Student: The target is a MarR family DNA-binding transcriptional regulator from Clostridium: MNKYTEIGDLIYLISKEIKTRMDEGIKDSNLGQGQILTVMNLMRLKGHEPISQEMLVEEMKINKGNISRNLAKLSDKGFIEIIQNKNDQRKKQIILKEVAYDEFVGISRVLQEIFGHMVKDIEEDDLAITLETLNQMKKNLSNK

The starting minibinder has 63 residues: SIEEIKEKADQGDFKEALRLIKQLADPGDKTLQELIDDLENATDKGNKIAAGLIAIIVISKMQ

This is the structural model for those sequences.
């Protein structure tokens, strides 16, 4: 088996297993994995400047339509508020609501269990190299 | 500053991040203080996954 093909297969299989375990751990929650990742990135982006949809698209590197659908679902469920800029209808500001923090506290415990299992018995130096390598692969695929 | 706290958390230096968080966090915010206690417990146990995830929540709530 060609190592380049095997690396790609492993990334897919690991991502699928994370999704399966997450779906099981959050089955009583009204949030899917895409919405959870969106909330986590909104928390990471929060600062003194308002969060825009463009900031989120750039941070997540995911299709704009997918992000728009996740934002709509989060807004409908009351986890975020989307504020349209009256002077530029194409600009949207995203505000996290308190219920998003309450919900994510519980979800974070599921994530802790999944990621804890994933990295069990792996040395810190190996994790550091893995992170660096995966970031480079992500960067390579983000460049045309 | 909040930016310094983010930097320490991103570097995995949760002891220093926690120290800075305690200096800036509103001691009257009961929900935030409970999360800070959780962050401290995870940090003391060396649970970097838990500390990283809890730190995201704490830092976001402080802003």
């Amino acid at each position: 088996m060609n190592k380049y093909t095997e690396i790609g297969d492993l990334i897919y299989l690991i991502s699928k297993e994370i999704k399966t375990r997450m779906d099981e751990g959050i089955k009583d929650s009204n949030l899917g994995q895409g919405q959870i990742l969106t909330v986590m990135n909104l928390m990471r982006l929060k600062g003194h400047e308002p969060i825009s949809q463009e900031m989120l698209v750039e941070e997540m590197k995911i299709n704009k339509g997918n992000i728009s659908r996740n934002l709509a679902k989060l807004s409908d469920k009351g986890f975020i508020e989307i504020i349209q800029n009256k002077n530029d209808q194409r600009k949207k500001q995203i505000i996290l609501k308190e219920v998003a923090y309450d919900e994510f506290v519980g979800i974070s415990r599921v994530l802790q269990e999944i990621f804890g299992h994933m990295v069990k018995d792996i040395e810190e130096d190996d994790l550091a190299i893995t992170l660096e390598t995966l970031n480079q692969m992500k960067k390579n695929l983000s460049n045309k | 500053s909040i930016e310094e706290i983010k930097e320490k958390a991103d570097q995995g230096d949760f002891k220093e991040a926690l120290r800075l968080i305690k200096q800036l966090a509103d001691p009257g915010d009961k929900t935030l203080q409970e999360l800070i206690d959780d962050l401290e417990n995870a940090t003391d146990k060396g649970n970097k996954i838990a500390a990283g995830l809890i730190a995201i929540i704490v830092i976001s709530k402080m802003q």

Where do they meet?

Tutor: Mainly along binder helix 4, which lies against the target's helical residues Met43, Arg44, Tyr101, Phe104, Val105, Leu111, Gln112 and Phe115, with Glu98 and the loop residue Lys46 at one end. All structures and outcomes here are computed predictions, untested by experiment.

Student: What does Ile49Asn do in helix 4?

Tutor: Predicted binding is far weaker. Binder Ile49 rests against target Gln112 and Phe115, while the mutant has no reliable placement. A polar amide probably cannot replace that hydrophobic packing.

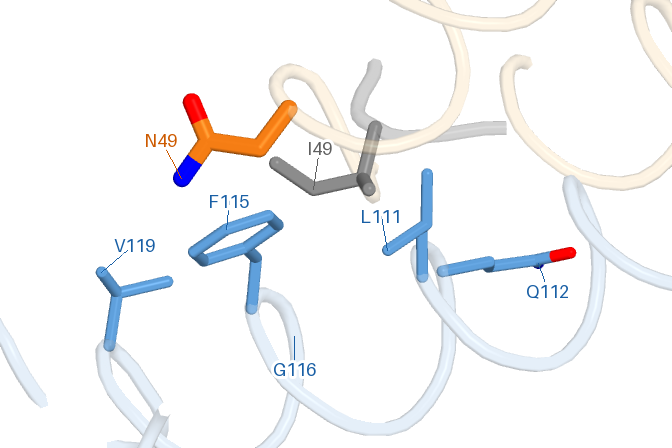
Ile49Asn, with the old side chain gray, the new one orange, and target residues, including Gln112 and Phe115, blue. Each close-up shows one of several predicted models, with close polar atoms joined by dashes; the discussion ignores those that don't recur across predictions.

Student: And Lys61Asn, near that helix's end?

Tutor: It ranks far worse. Binder Lys61 forms a salt bridge with target Glu98 and lies along Tyr101. The mutant's binding geometry is uncertain, but asparagine plausibly lacks both the charge and the reach.

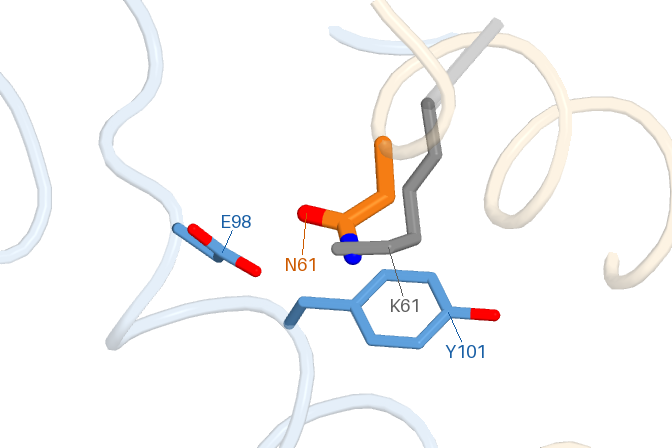
Lys61Asn beside target Glu98 and Tyr101.

Student: What about Lys6Gln in helix 1 with Ile49Asp?

Tutor: Predicted affinity is far lower, and no dependable complex emerges. Originally, binder Lys6 hydrogen-bonds to the backbone of target Lys46. Burying a charge beside target Phe115 is probably costly, consistent with Ile49Asn, but this pair doesn't separate the two mutations.

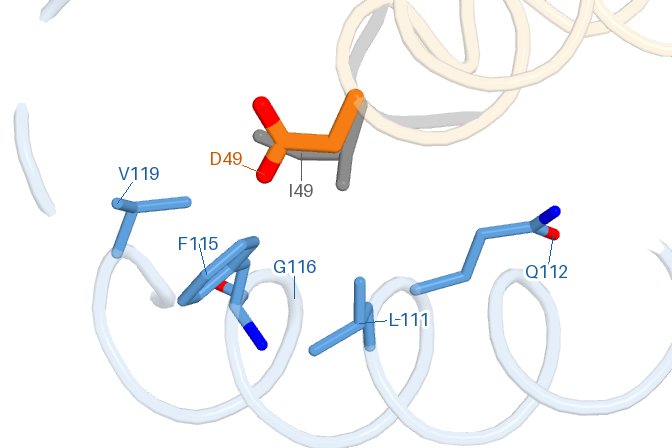
Ile49Asp overlaid on the earlier pose, near target Gln112 and Phe115.

Student: How does Ile56Val fare in helix 4?

Tutor: It ranks about the same, so the starting design remains the running best. Valine is one carbon smaller yet keeps the packing against target Met43 and Arg44, suggesting that carbon adds little.

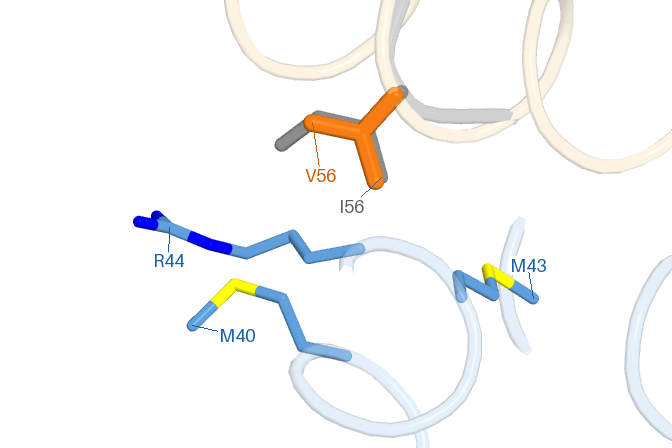
Ile56Val with target Met40, Met43 and Arg44.

Student: And Ser60Leu, a turn further along?

Tutor: That is computed to be strongly unfavorable. Binder Ser60 nestles against target Met43 and Tyr101, hydrogen-bonding to Tyr101 and, through its backbone, to Lys46. The mutant cannot be placed confidently; leucine may be too bulky, and its side chain cannot hydrogen-bond.

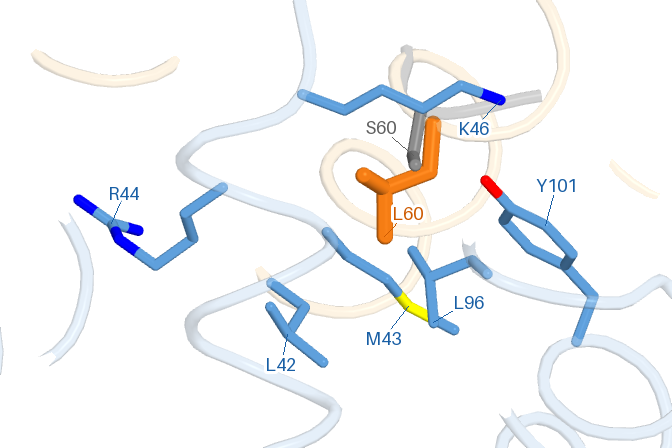
Ser60Leu overlaid on the earlier pose, among target Met43, Lys46 and Tyr101.

Student: What of Ser60Val with Gln63Leu at the binder's tail?

Tutor: This mutant ranks far worse, with no trustworthy pose. Binder Gln63 normally touches target Lys46 and hydrogen-bonds to its backbone. Both mutations replace polar groups with hydrocarbon, and either could be responsible.

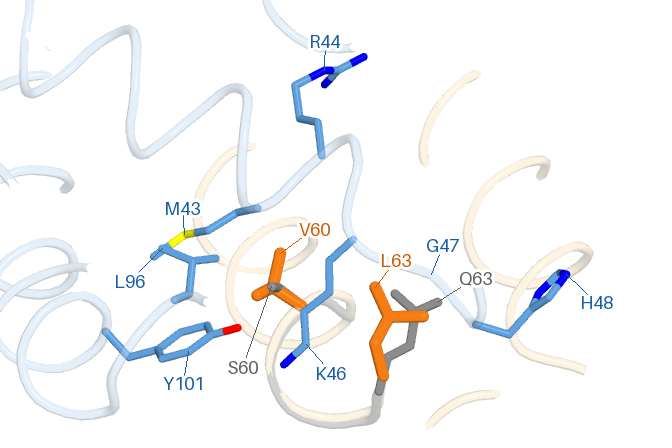
Ser60Val and Gln63Leu overlaid on the earlier pose, near target Lys46, Gly47 and Tyr101.

Student: And Lys6Asp with Ile56Tyr?

Tutor: Predicted binding is much weaker, and the arrangement is unresolved. Aspartate cannot donate lysine's hydrogen bond to the target Lys46 backbone, while tyrosine may crowd target Met43 and Arg44. Neither explanation is isolated.

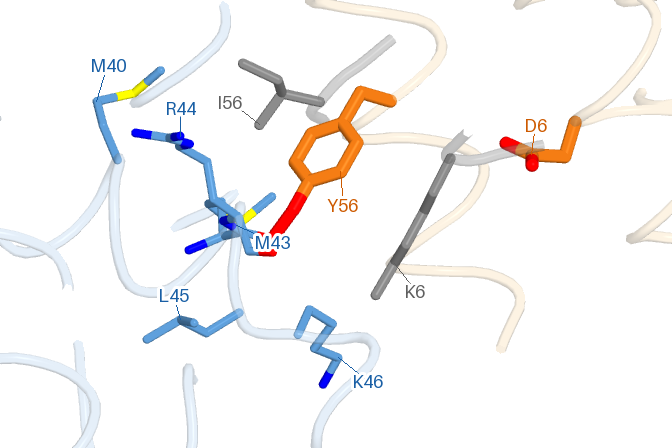
Ile56Tyr and Lys6Asp near target Met43, Arg44 and Lys46.

Student: What happens with Asp10Ser in helix 1 plus Ser60Asp?

Tutor: Predicted affinity is far higher, making this the running best. Binder Asp10 only grazes target Arg44, and Ser10 has no steady contact. Asp60 keeps the hydrogen bonds to target Lys46 and Tyr101 and adds a salt bridge to Lys46.

The pose also shifts. Binder Thr31 in helix 3 now meets target Tyr101 and hydrogen-bonds to Asp102, while binder Lys6, Leu53 and Ile57 lose contacts with target Lys46, Gln112 and Val105, respectively. This pair alone cannot tell us which mutation helps.

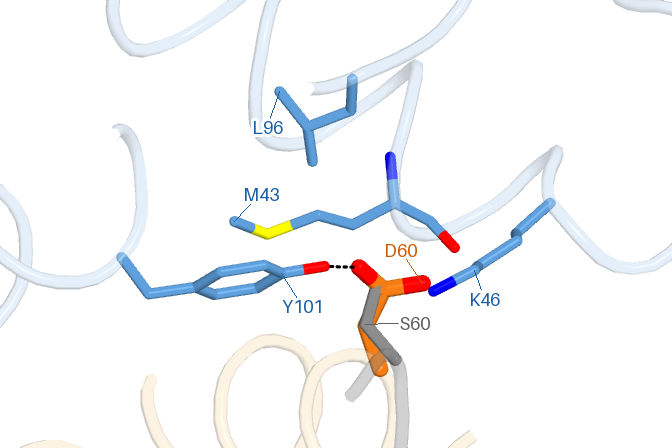
Ser60Asp among target Met43, Lys46, Leu96 and Tyr101.

Student: From there, what about Leu35Trp in helix 3 and Ala50Met in helix 4?

Tutor: Together they are computed to be highly unfavorable. Binder Leu35 sits against target Phe104 and Val105, and binder Ala50 against target Gln112. The mutant finds no convincing fit, perhaps because one or both larger side chains overfill the interface.

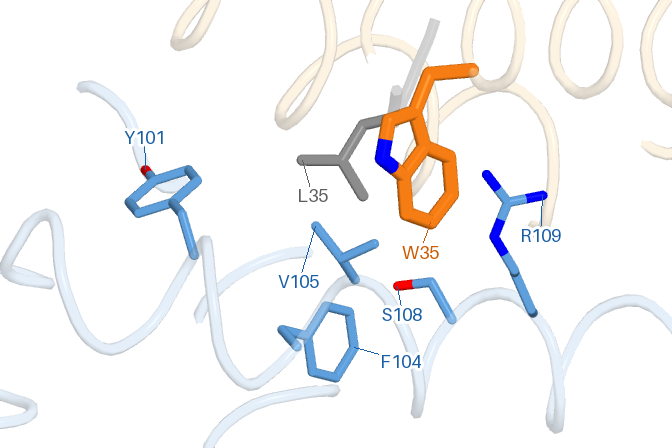
Leu35Trp near target Tyr101, Phe104 and Val105.

Student: And Asp60Ser, restoring the original residue?

Tutor: It ranks better and becomes the running best. Binder Ser60 gives up the salt bridge to target Lys46, but packs against Tyr101 and adds a backbone hydrogen bond to it. Binder Gln63 gains packing against target Lys46, while binder Leu35 leaves target Phe104. A small hydroxyl apparently suits this spot better than a carboxylate.

Only Asp10Ser now differs from the start, so it earns the credit for the earlier gain, although its own contacts don't explain why.

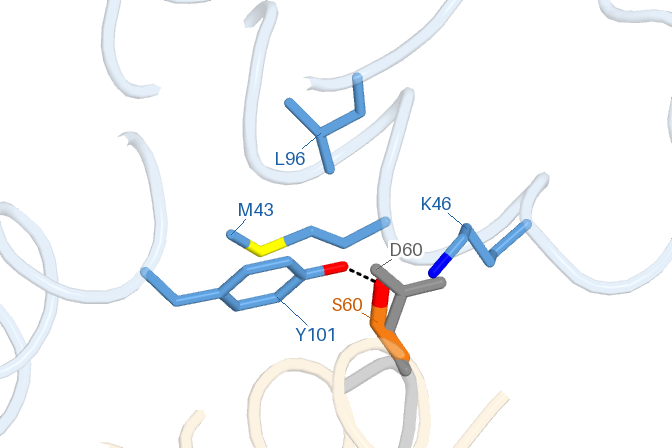
Asp60Ser among target Met43, Lys46, Leu96 and Tyr101.

Student: What does Asp38Asn do in helix 3?

Tutor: Predicted binding is stronger, and the mutation is carried forward. Binder Asp38 hydrogen-bonds to target Ser108 and forms a salt bridge with Arg109. Asn38 loses the bridge, keeps the Ser108 bond and adds one to the backbone of target Val105. Unlike a carboxylate, an amide can donate to a backbone carbonyl, which may outweigh the lost charge pair.

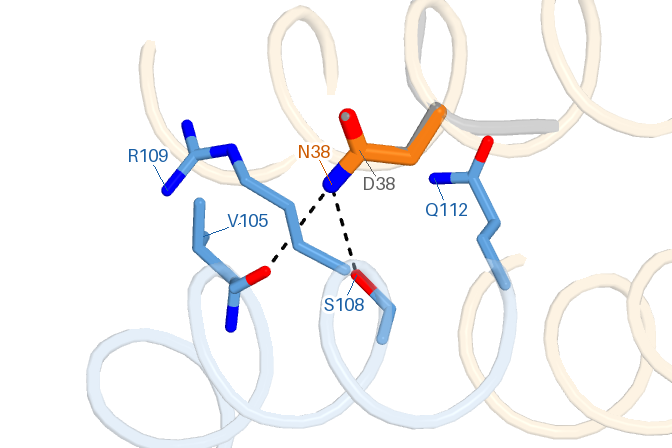
Asp38Asn beside target Val105, Ser108 and Arg109.

Student: And Thr31Pro with Asn38Leu, in the same helix?

Tutor: Predicted affinity is lower. Binder Pro31 only brushes the target, losing threonine's hydrogen bond to Asp102. Leu38 trades asparagine's bonds for packing against target Val105 and Arg109 and a backbone bond to Gln112. Binder Gln63 also loses its bond to target Lys46. The lost hydrogen bonds probably matter, but neither mutation can be blamed alone.

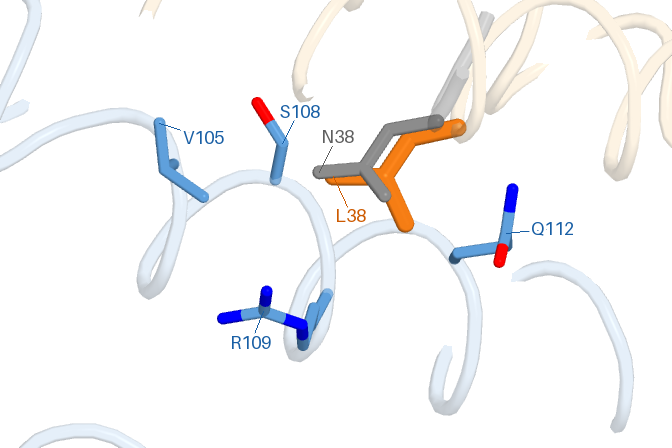
Asn38Leu beside target Val105, Arg109 and Gln112.

Student: How about Ala50Gly?

Tutor: The ranking is essentially unchanged, so alanine stays. Glycine loses the packing against target Gln112 and scarcely reaches Phe115. Binder Ile54 also leaves Gln112, but binder Asn38 and Asn41 gain contacts with it, possibly compensating.

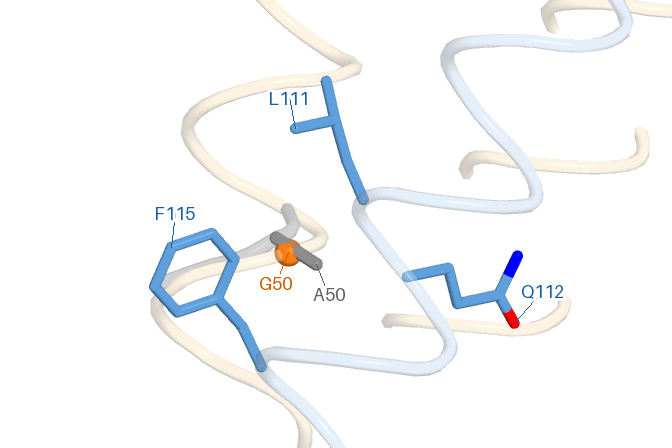
Ala50Gly near target Leu111, Gln112 and Phe115.

Student: And Gln63Arg?

Tutor: Predicted affinity is similar, and glutamine is retained. Both residues lie against target Lys46 and hydrogen-bond to its backbone. Arginine also reaches target Gly47, without evident benefit.

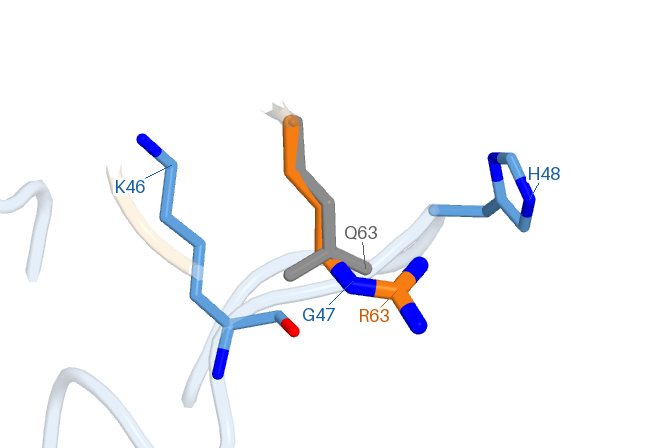
Gln63Arg beside target Lys46, Gly47 and His48.

Student: What about Leu24Glu in helix 2 with Gly52Ser in helix 4?

Tutor: The mutant ranks about level, and neither mutation is kept. Neither position contacts the target steadily, before or after, which may explain the tolerance. Elsewhere, binder Leu35 gains contact with target Tyr101.

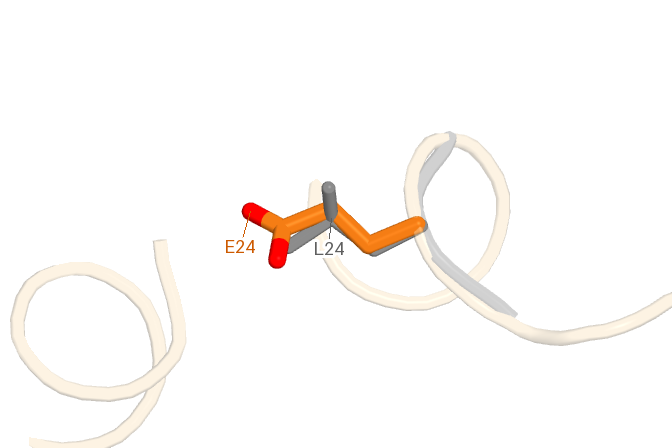
Leu24Glu, with no target residue close enough to draw.

Student: And Ile56Ser?

Tutor: Predicted binding hardly changes, so isoleucine stays. Binder Ile56 fits against target Met40, Met43 and Arg44, whereas serine merely skims Arg44, and binder Ile57 loses contact with Met40. The contacts don't explain why this costs so little.

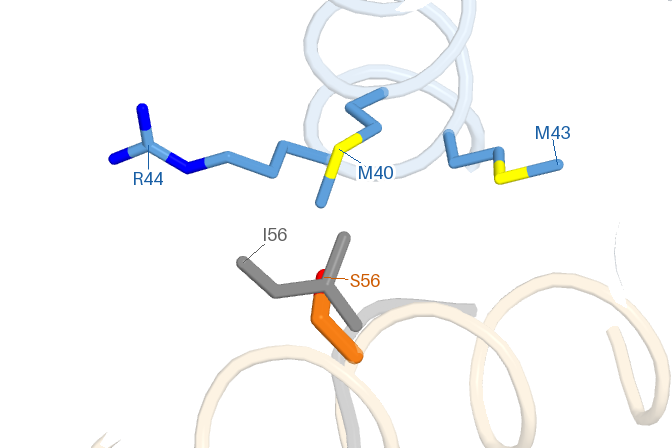
Ile56Ser with target Met40, Met43 and Arg44.

Student: Which design is best overall?

Tutor: The one carrying Asp10Ser and Asp38Asn, which ranks far better than the start and has a confidently predicted interface: SIEEIKEKASQGDFKEALRLIKQLADPGDKTLQELIDNLENATDKGNKIAAGLIAIIVISKMQ

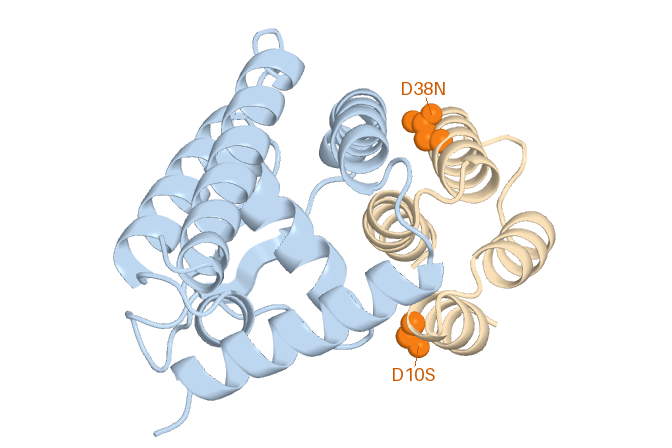
The final complex, with the target pale blue, the binder pale orange, and side chains differing from the start as orange spheres.

Student: So what does this target want from a binder?

Tutor: The predictions favor a hydrophobic face on helix 4, with binder Ile49 against target Phe115 and Val119. Binder Leu53 and Ile57, never mutated here, cover target Met40, Met43, Phe104 and Leu111. Near that helix's end, they favor small, polar Ser60 beside target Tyr101, and long, positive Lys61 reaching target Glu98.

On helix 3, they favor a neutral amide at binder position 38, bonding to target Val105 and Ser108, while binder Thr31 bonds to target Asp102. Serine is preferred to aspartate at binder position 10, despite making no steady contact.

They argue against polar replacements at binder position 49, asparagine at 61 and larger hydrophobic residues at 60. Added bulk at 35, 50 or 56 is suspect, though only from paired mutations. Smaller residues at 50 and 56, or arginine at 63, are tolerated without a predicted gain.